# Fitting a nanobody to a prolyl isomerase

The site on this peptidyl-prolyl cis-trans isomerase mixes oily side chains with charged ones. A binder must cover the former from water without burying the latter unpaired. Our binder is a nanobody, with three loops (CDR1 to CDR3) on a supporting framework.

Target: MPRQPGTYAIFNTSEGNIVCRLFEKDAPKTLQNFTELAEGKREWVHPNTRKKSSDRLYDGTIFHRVIPNFMIQGGDPQGTGMGGPGYQFEDETRGSSHKFDKPGKLAMANAGPNTNGSQFFITVAATDWLTGKHTIFGEVIEGQDVVDKIANLPRGRQDRPNKDVKLQSVEIERV

Starting nanobody: DVQLVESGGGLVQPGGSLRLSCAASESISSEEVLAWYRQGPGEQRELVAVIVGETRTHYADSVKGRFTISRDNAKNMVYLLMSNLRPEDTAVYYCNRPLRGPWGQGTQVTVSS

This is the structural model for those sequences.
Amino acid sequence: MPRQPGTYAIFNTSEGNIVCRLFEKDAPKTLQNFTELAEGKREWVHPNTRKKSSDRLYDGTIFHRVIPNFMIQGGDPQGTGMGGPGYQFEDETRGSSHKFDKPGKLAMANAGPNTNGSQFFITVAATDWLTGKHTIFGEVIEGQDVVDKIANLPRGRQDRPNKDVKLQSVEIERV
Amino acid sequence: DVQLVESGGGLVQPGGSLRLSCAASESISSEEVLAWYRQGPGEQRELVAVIVGETRTHYADSVKGRFTISRDNAKNMVYLLMSNLRPEDTAVYYCNRPLRGPWGQGTQVTVSS
């Protein structure tokens, strides 16, 4: 099926595929970081080994944190929420027209202003209280039902699914 | 990394009040989002209240008008003032940064005669 011109991320998960349209103009640094980590085109430091890598960072990671009526979160090569790619970069929230006013927003997780790394989340509800605090760099165009399913899977104390939900790959499609 | 430790829970009668406290191990940016969640017996963890900065707040419908979230940045504290408590408010309460782990042990609130 042909898509409109643009950049898309296809999240191949153990629960099904999620397709997001990425916002090239609104979040160019974030998009470059995400797509290069996904395609193995950016050097990063593995938090467990502390060694440099150019592997496809997202391949084989998990959604380590899933919360019903909120979001699913992944993109940590450590799989705990404490890891990242060994660097941080600035938010792209100023001048953005995107808001957390409906489900299906793809955004960067952070530890406060300008602390973006590799972790991201996809919303399953309006979370407008996050608007301006997290860079929104895409939106779900297919597979919101997969996102919703993952958010409602049985989970343990740290919101980690009891059975790991694998992000098997992230494929970048340029149309 | 910042540790968040909850306290102030206990047994309280219906209609009563409690103030929960959350102590941060170090300074947290005033721009960072802080929240209280709760998990009742056999239930999923659910969002209760959010504070952004010192004044912008959001509450779950089930607690709106009864609970107040606040923060004291000088003391590295976040609070949840709970009033007019009901049995269905019985839960372990956790404070957290919404997109950060890990969760702490939480503090038990039991609303019972």

Numbering is sequential along each chain, not an antibody scheme. All structures are predicted, and the binding outcomes are computed from them rather than measured. Each candidate makes changes to the parent, the best nanobody so far.

## 1. H58W

True or false: H58W, in CDR2, weakens predicted binding.

Result: False; it barely shifts, and the parent stays. Both histidine and tryptophan rest against the target's W129, so the larger ring apparently adds little.

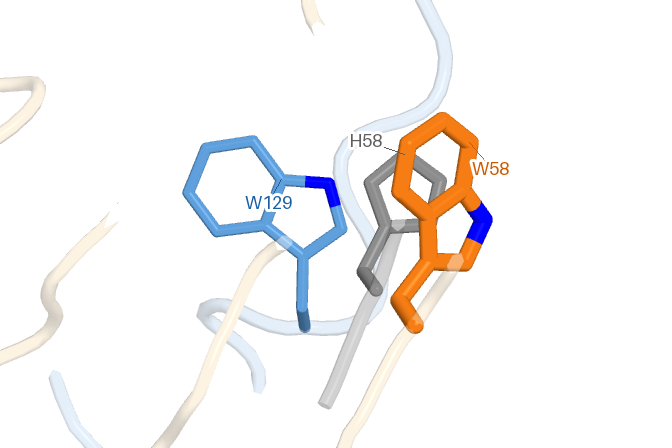
H58W beside W129, with the old side chain gray, the new one orange and target residues blue. In every panel, a dashed line is a polar contact in that particular model; the text counts only contacts that most of the models share.

## 2. S29P/P98F

Would you expect S29P/P98F, in CDR1 and CDR3, to improve on the parent?

Result: No, a predicted step backward. S29 only grazes the target's P113, but P98 nestles against its F70 and W129 and makes a backbone hydrogen bond to its R65. The candidate has no reliable pose. Phenylalanine may fit poorly, or the added proline may distort CDR1.

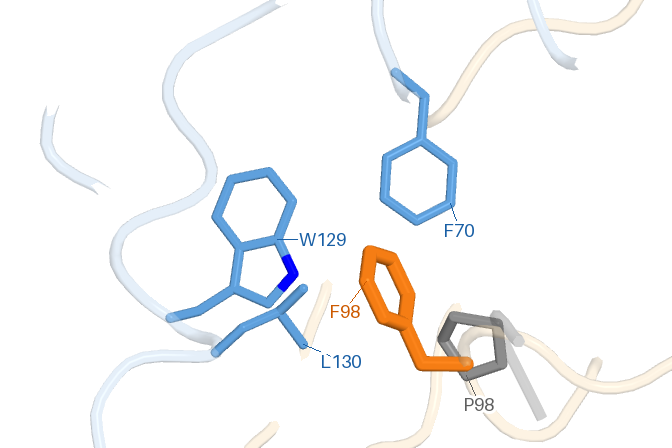
P98F near the target's F70, W129 and L130.

## 3. E31D/L99I

Does E31D/L99I, in CDR1 and CDR3, strengthen predicted binding?

Result: Yes, and it becomes the parent. Aspartate keeps glutamate's salt bridge and backbone hydrogen bond to the target's K133. Isoleucine stays in the target's pocket of F70, F121, L130 and H134, trades M71 for A109, and adds a backbone bond to R65. Its branching may fit better, but neither change is isolated.

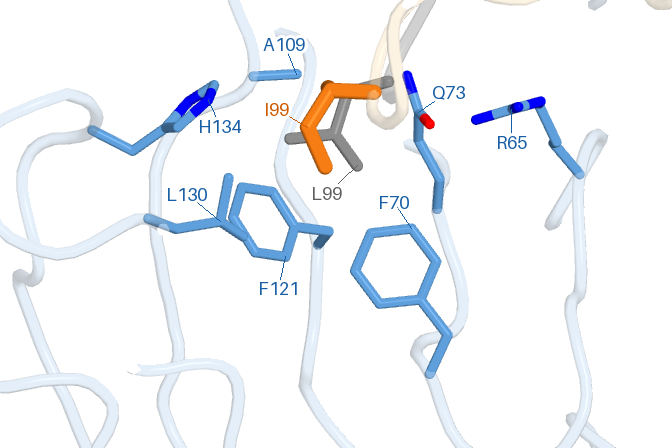
L99I among the target's R65, F70, A109, F121, L130 and H134.

## 4. V50W/P98N

True or false: V50W/P98N, in CDR2 and CDR3, weakens predicted binding.

Result: True, greatly. Both original residues lean on the target's W129, and no dependable pose emerges after the swap. Tryptophan could crowd that ring, while asparagine gives up proline's rigid, nonpolar surface.

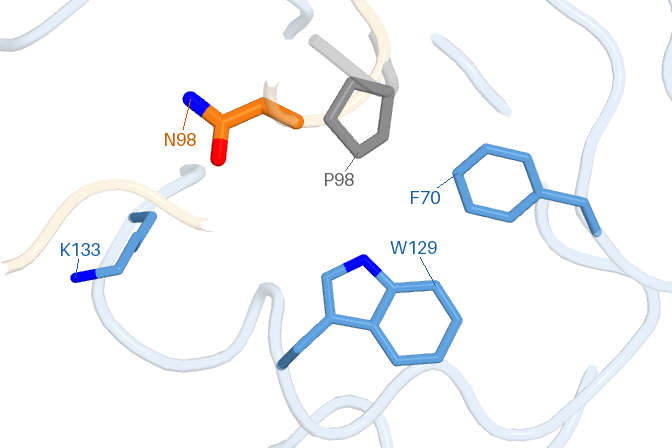
P98N near the target's F70, W129 and K133.

## 5. R97G

Is R97G, in CDR3, a predicted improvement?

Result: No, a large step backward. R97 hardly reaches the target's R65, yet with glycine the pose becomes uncertain. Lost contacts cannot explain this; glycine may leave the loop too flexible.

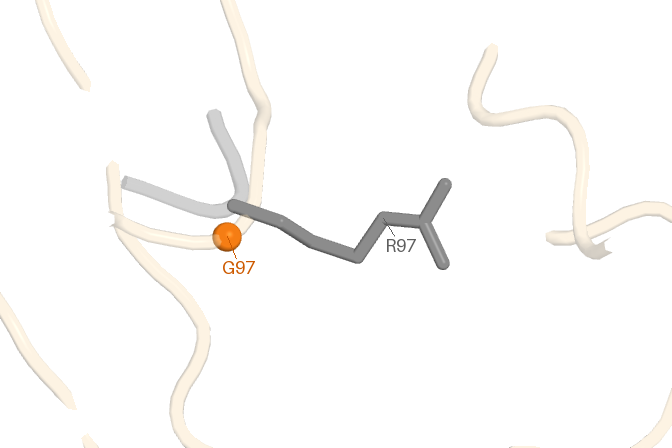
R97G, with no target residue close enough to draw.

## 6. S30G/R97I

Does S30G/R97I, in CDR1 and CDR3, strengthen predicted binding?

Result: Yes, giving a new parent. Neither new residue touches the target steadily. Elsewhere, the binder's W103 gains a backbone bond to the target's R157 but loses packing on D159, and the binder's V52 leaves W129. Loop shape, or removing a positive charge near the target's R65, might explain the gain.

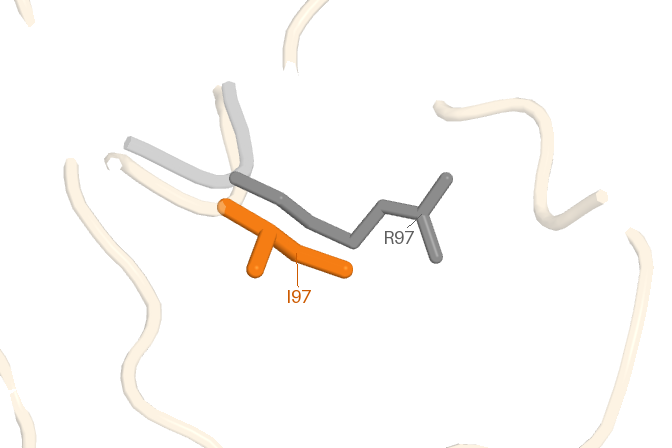
R97I, with no target residue close enough to draw.

## 7. N96L

True or false: N96L, at the base of CDR3, weakens predicted binding.

Result: False, it strengthens it, and this candidate becomes the parent. Both residues merely brush the target's R65. However, the binder's V52 and W103 regain their packing on the target's W129 and D159, respectively, although its R45 nears the like-charged R157. Leucine may help indirectly by seating the loop.

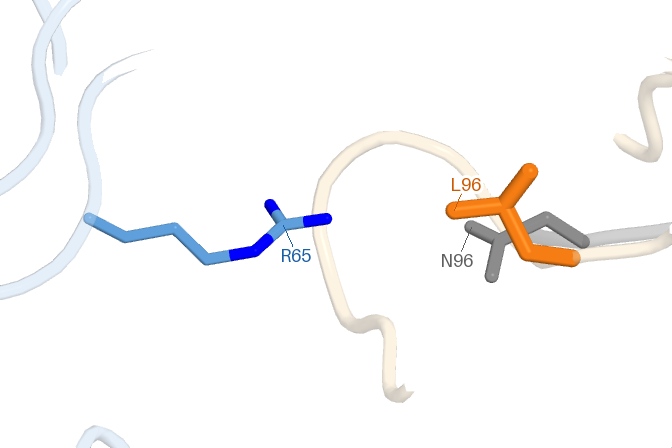
N96L near the target's R65.

## 8. V33G/P98T

Would you expect V33G/P98T, in CDR1 and CDR3, to beat the parent?

Result: No, it is predicted to be far worse, with no trustworthy pose. V33 covers the target's W129, L130 and K133, which glycine has no side chain to do. Threonine also removes the proline ring from beside the target's F70. Either loss could matter.

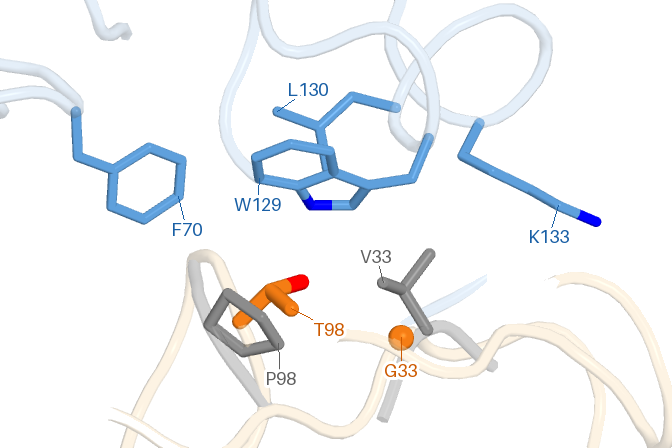
V33G/P98T near the target's F70, W129, L130 and K133.

## 9. L96V

Does L96V, in CDR3, strengthen predicted binding?

Result: No, it gets much weaker. Valine still skims the target's R65, but the binder's R45 and R56 lose hydrogen bonds to the backbone of the target's R157 and W129, despite new contacts elsewhere. Being nonpolar is not enough: valine branches nearer the backbone than leucine or asparagine, which may shift the loop.

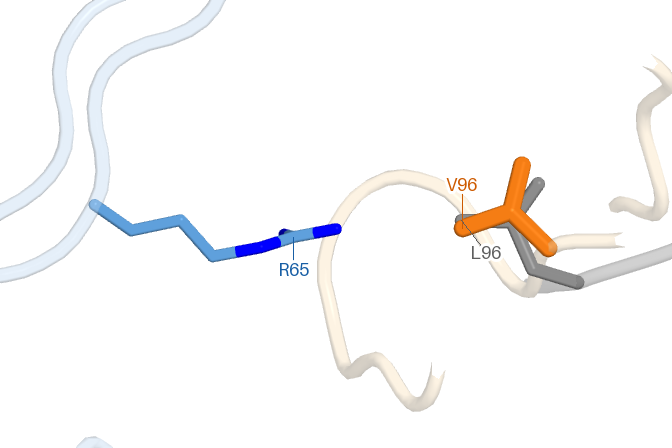
L96V near the target's R65.

## 10. I99F/R100F

True or false: I99F/R100F, in CDR3, weakens predicted binding.

Result: True, by a wide margin. The parent's I99 fills the pocket while R100 lies against the target's A111. With both aromatic rings, the nanobody cannot be placed confidently. Crowding is plausible, though either ring could be responsible.

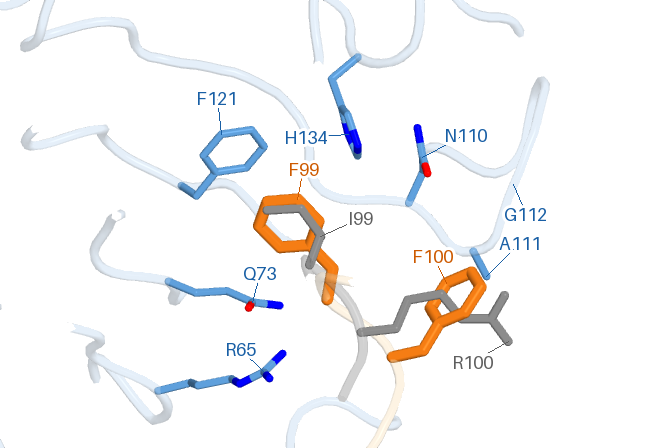
I99F/R100F near the target's R65, Q73, A111, F121 and H134.

## 11. G101L/P102T

Is G101L/P102T, in CDR3, a predicted improvement?

Result: No, a major setback, again without a reliable pose. G101 and P102 only graze the target's R65 and Q158, respectively. Glycine and proline often shape turns, so the cost may lie in loop geometry.

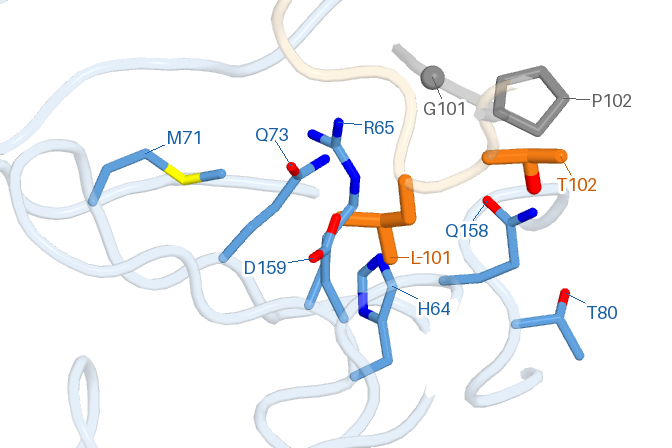
G101L/P102T laid onto the parent's pose, near the target's R65, Q73, Q158 and D159.

## 12. R56L/I97L

Does R56L/I97L, in CDR2 and CDR3, strengthen predicted binding?

Result: No, it falls sharply. R56 hydrogen-bonds to the backbone of the target's W129 and T131, which leucine's side chain cannot do. Neither new leucine holds a steady contact. The lost bonds are a likely cause, though position 97 may contribute.

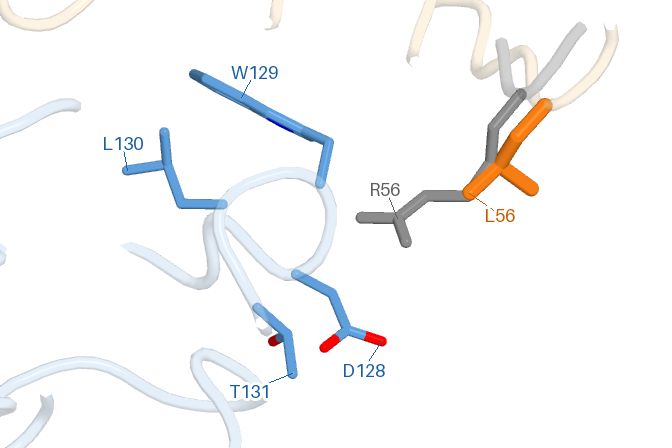
R56L near the target's D128, W129, L130 and T131.

## 13. D31E/I99L

True or false: D31E/I99L, in CDR1 and CDR3, weakens predicted binding.

Result: True. Glutamate makes a salt bridge to the target's K133 that this parent lacks, but the binder's V33 loses its packing there. Leucine trades the target's A109 for M71. This reversal agrees with candidate 3 and shows that an extra salt bridge guarantees nothing.

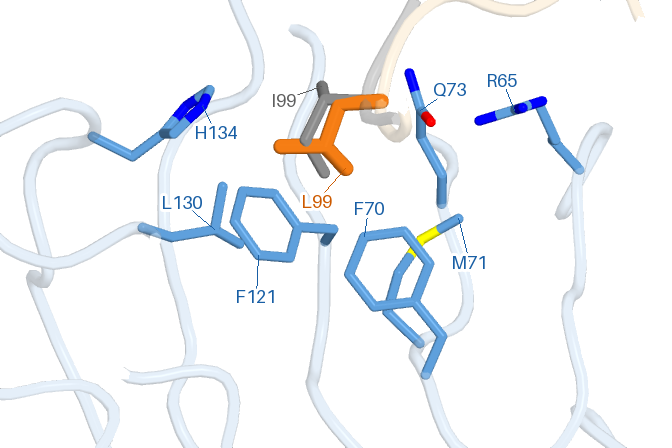
I99L among the target's F70, M71, F121, L130 and H134.

## 14. G101M

Would you expect G101M, in CDR3, to improve on the parent?

Result: No, a large predicted decline. Like glycine, methionine scarcely touches the target's R65, while the binder's V52 and R56 lose their contacts with the target's W129. This single change suggests that the turn needs glycine's small size or backbone freedom.

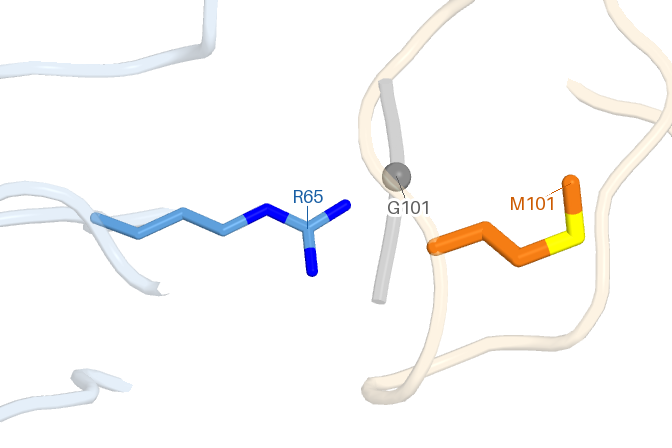
G101M near the target's R65.

## 15. H58R/I99M

Does H58R/I99M, in CDR2 and CDR3, strengthen predicted binding?

Result: No, it becomes far weaker. Arginine swaps packing on the target's W129 for a salt bridge to D128, and methionine stays in the pocket but misses A109. The binder's V52 and R56 also let go of W129, and its R45 loses a hydrogen bond. The new charge pair apparently cannot compensate.

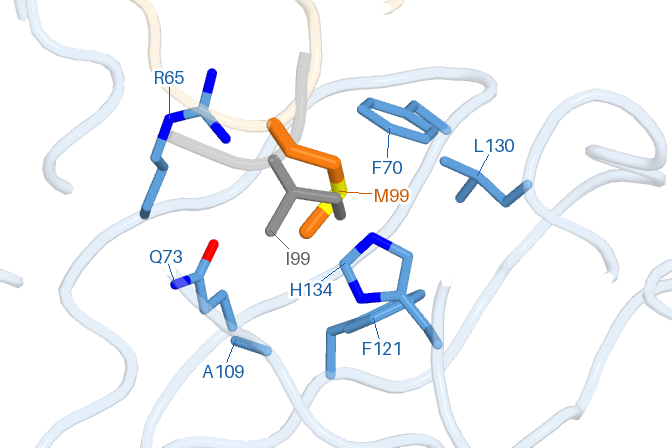
I99M among the target's F70, A109, F121, L130 and H134.

## 16. D31E/L96V

True or false: D31E/L96V, in CDR1 and CDR3, weakens predicted binding.

Result: True, severely. Position 31 loses its backbone bond to the target's K133, while valine still only brushes R65. The binder's R45 and R56 lose the same hydrogen bonds as in candidate 9, so L96V alone could account for the drop.

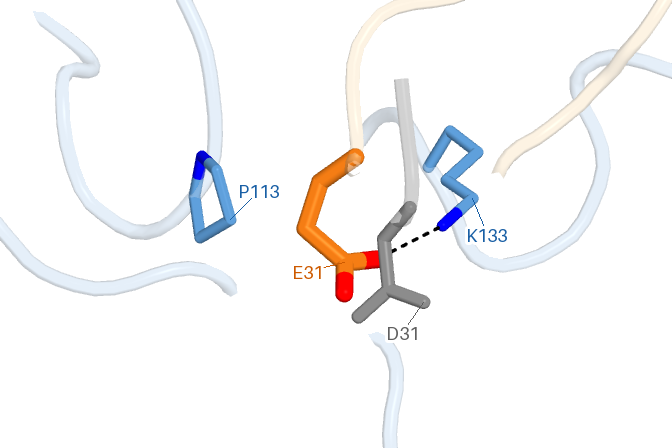
D31E near the target's P113 and K133.

## 17. I97V/I99L

Is I97V/I99L, in CDR3, a predicted improvement?

Result: No, a step backward. Valine loses a faint contact with the target's R65, and leucine again reaches M71 instead of A109. This fits a preference for isoleucine at 99 without proving it.

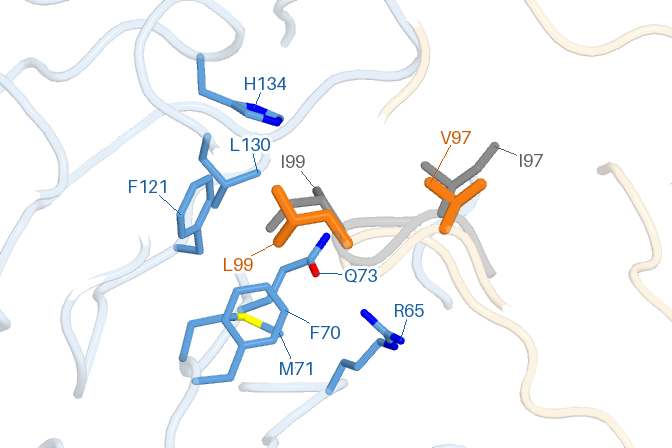
I97V/I99L near the target's R65, F70, M71, F121 and H134.

## What the target asks of a binder

The best design is candidate 7, carrying S30G/E31D/N96L/R97I/L99I. Its modelled interface is confident, and its predicted binding is far stronger than at the start.

Final nanobody: DVQLVESGGGLVQPGGSLRLSCAASESISGDEVLAWYRQGPGEQRELVAVIVGETRTHYADSVKGRFTISRDNAKNMVYLLMSNLRPEDTAVYYCLIPIRGPWGQGTQVTVSS

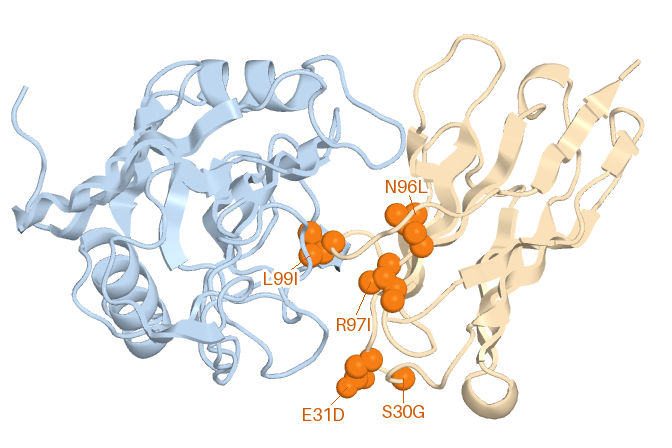
The final complex, with the target pale blue, the binder pale orange and changed side chains as orange spheres.

The predictions favor compact nonpolar side chains at the center: P98 against the target's F70 and W129, and I99 in the pocket lined by F70, A109, F121, L130 and H134. The binder's V33, L47, V50, V52 and a ring at 58 surround the target's W129.

At the rim, the favored design uses polar anchors. Its D31 bonds to the target's K133, its R56 to the backbone of W129 and T131, and its framework residues R45, W103 and G104 to the stretch from R157 to D159.

Residues with little contact matter too, probably by shaping CDR3. The predictions favor L96 and G101, and I97 together with G30. They argue against valine at 96, glycine at 97 and bulk at 101. More tentatively, since these changes came in pairs, they discourage replacing P98, putting an aromatic ring at 99, or trading packing for a salt bridge.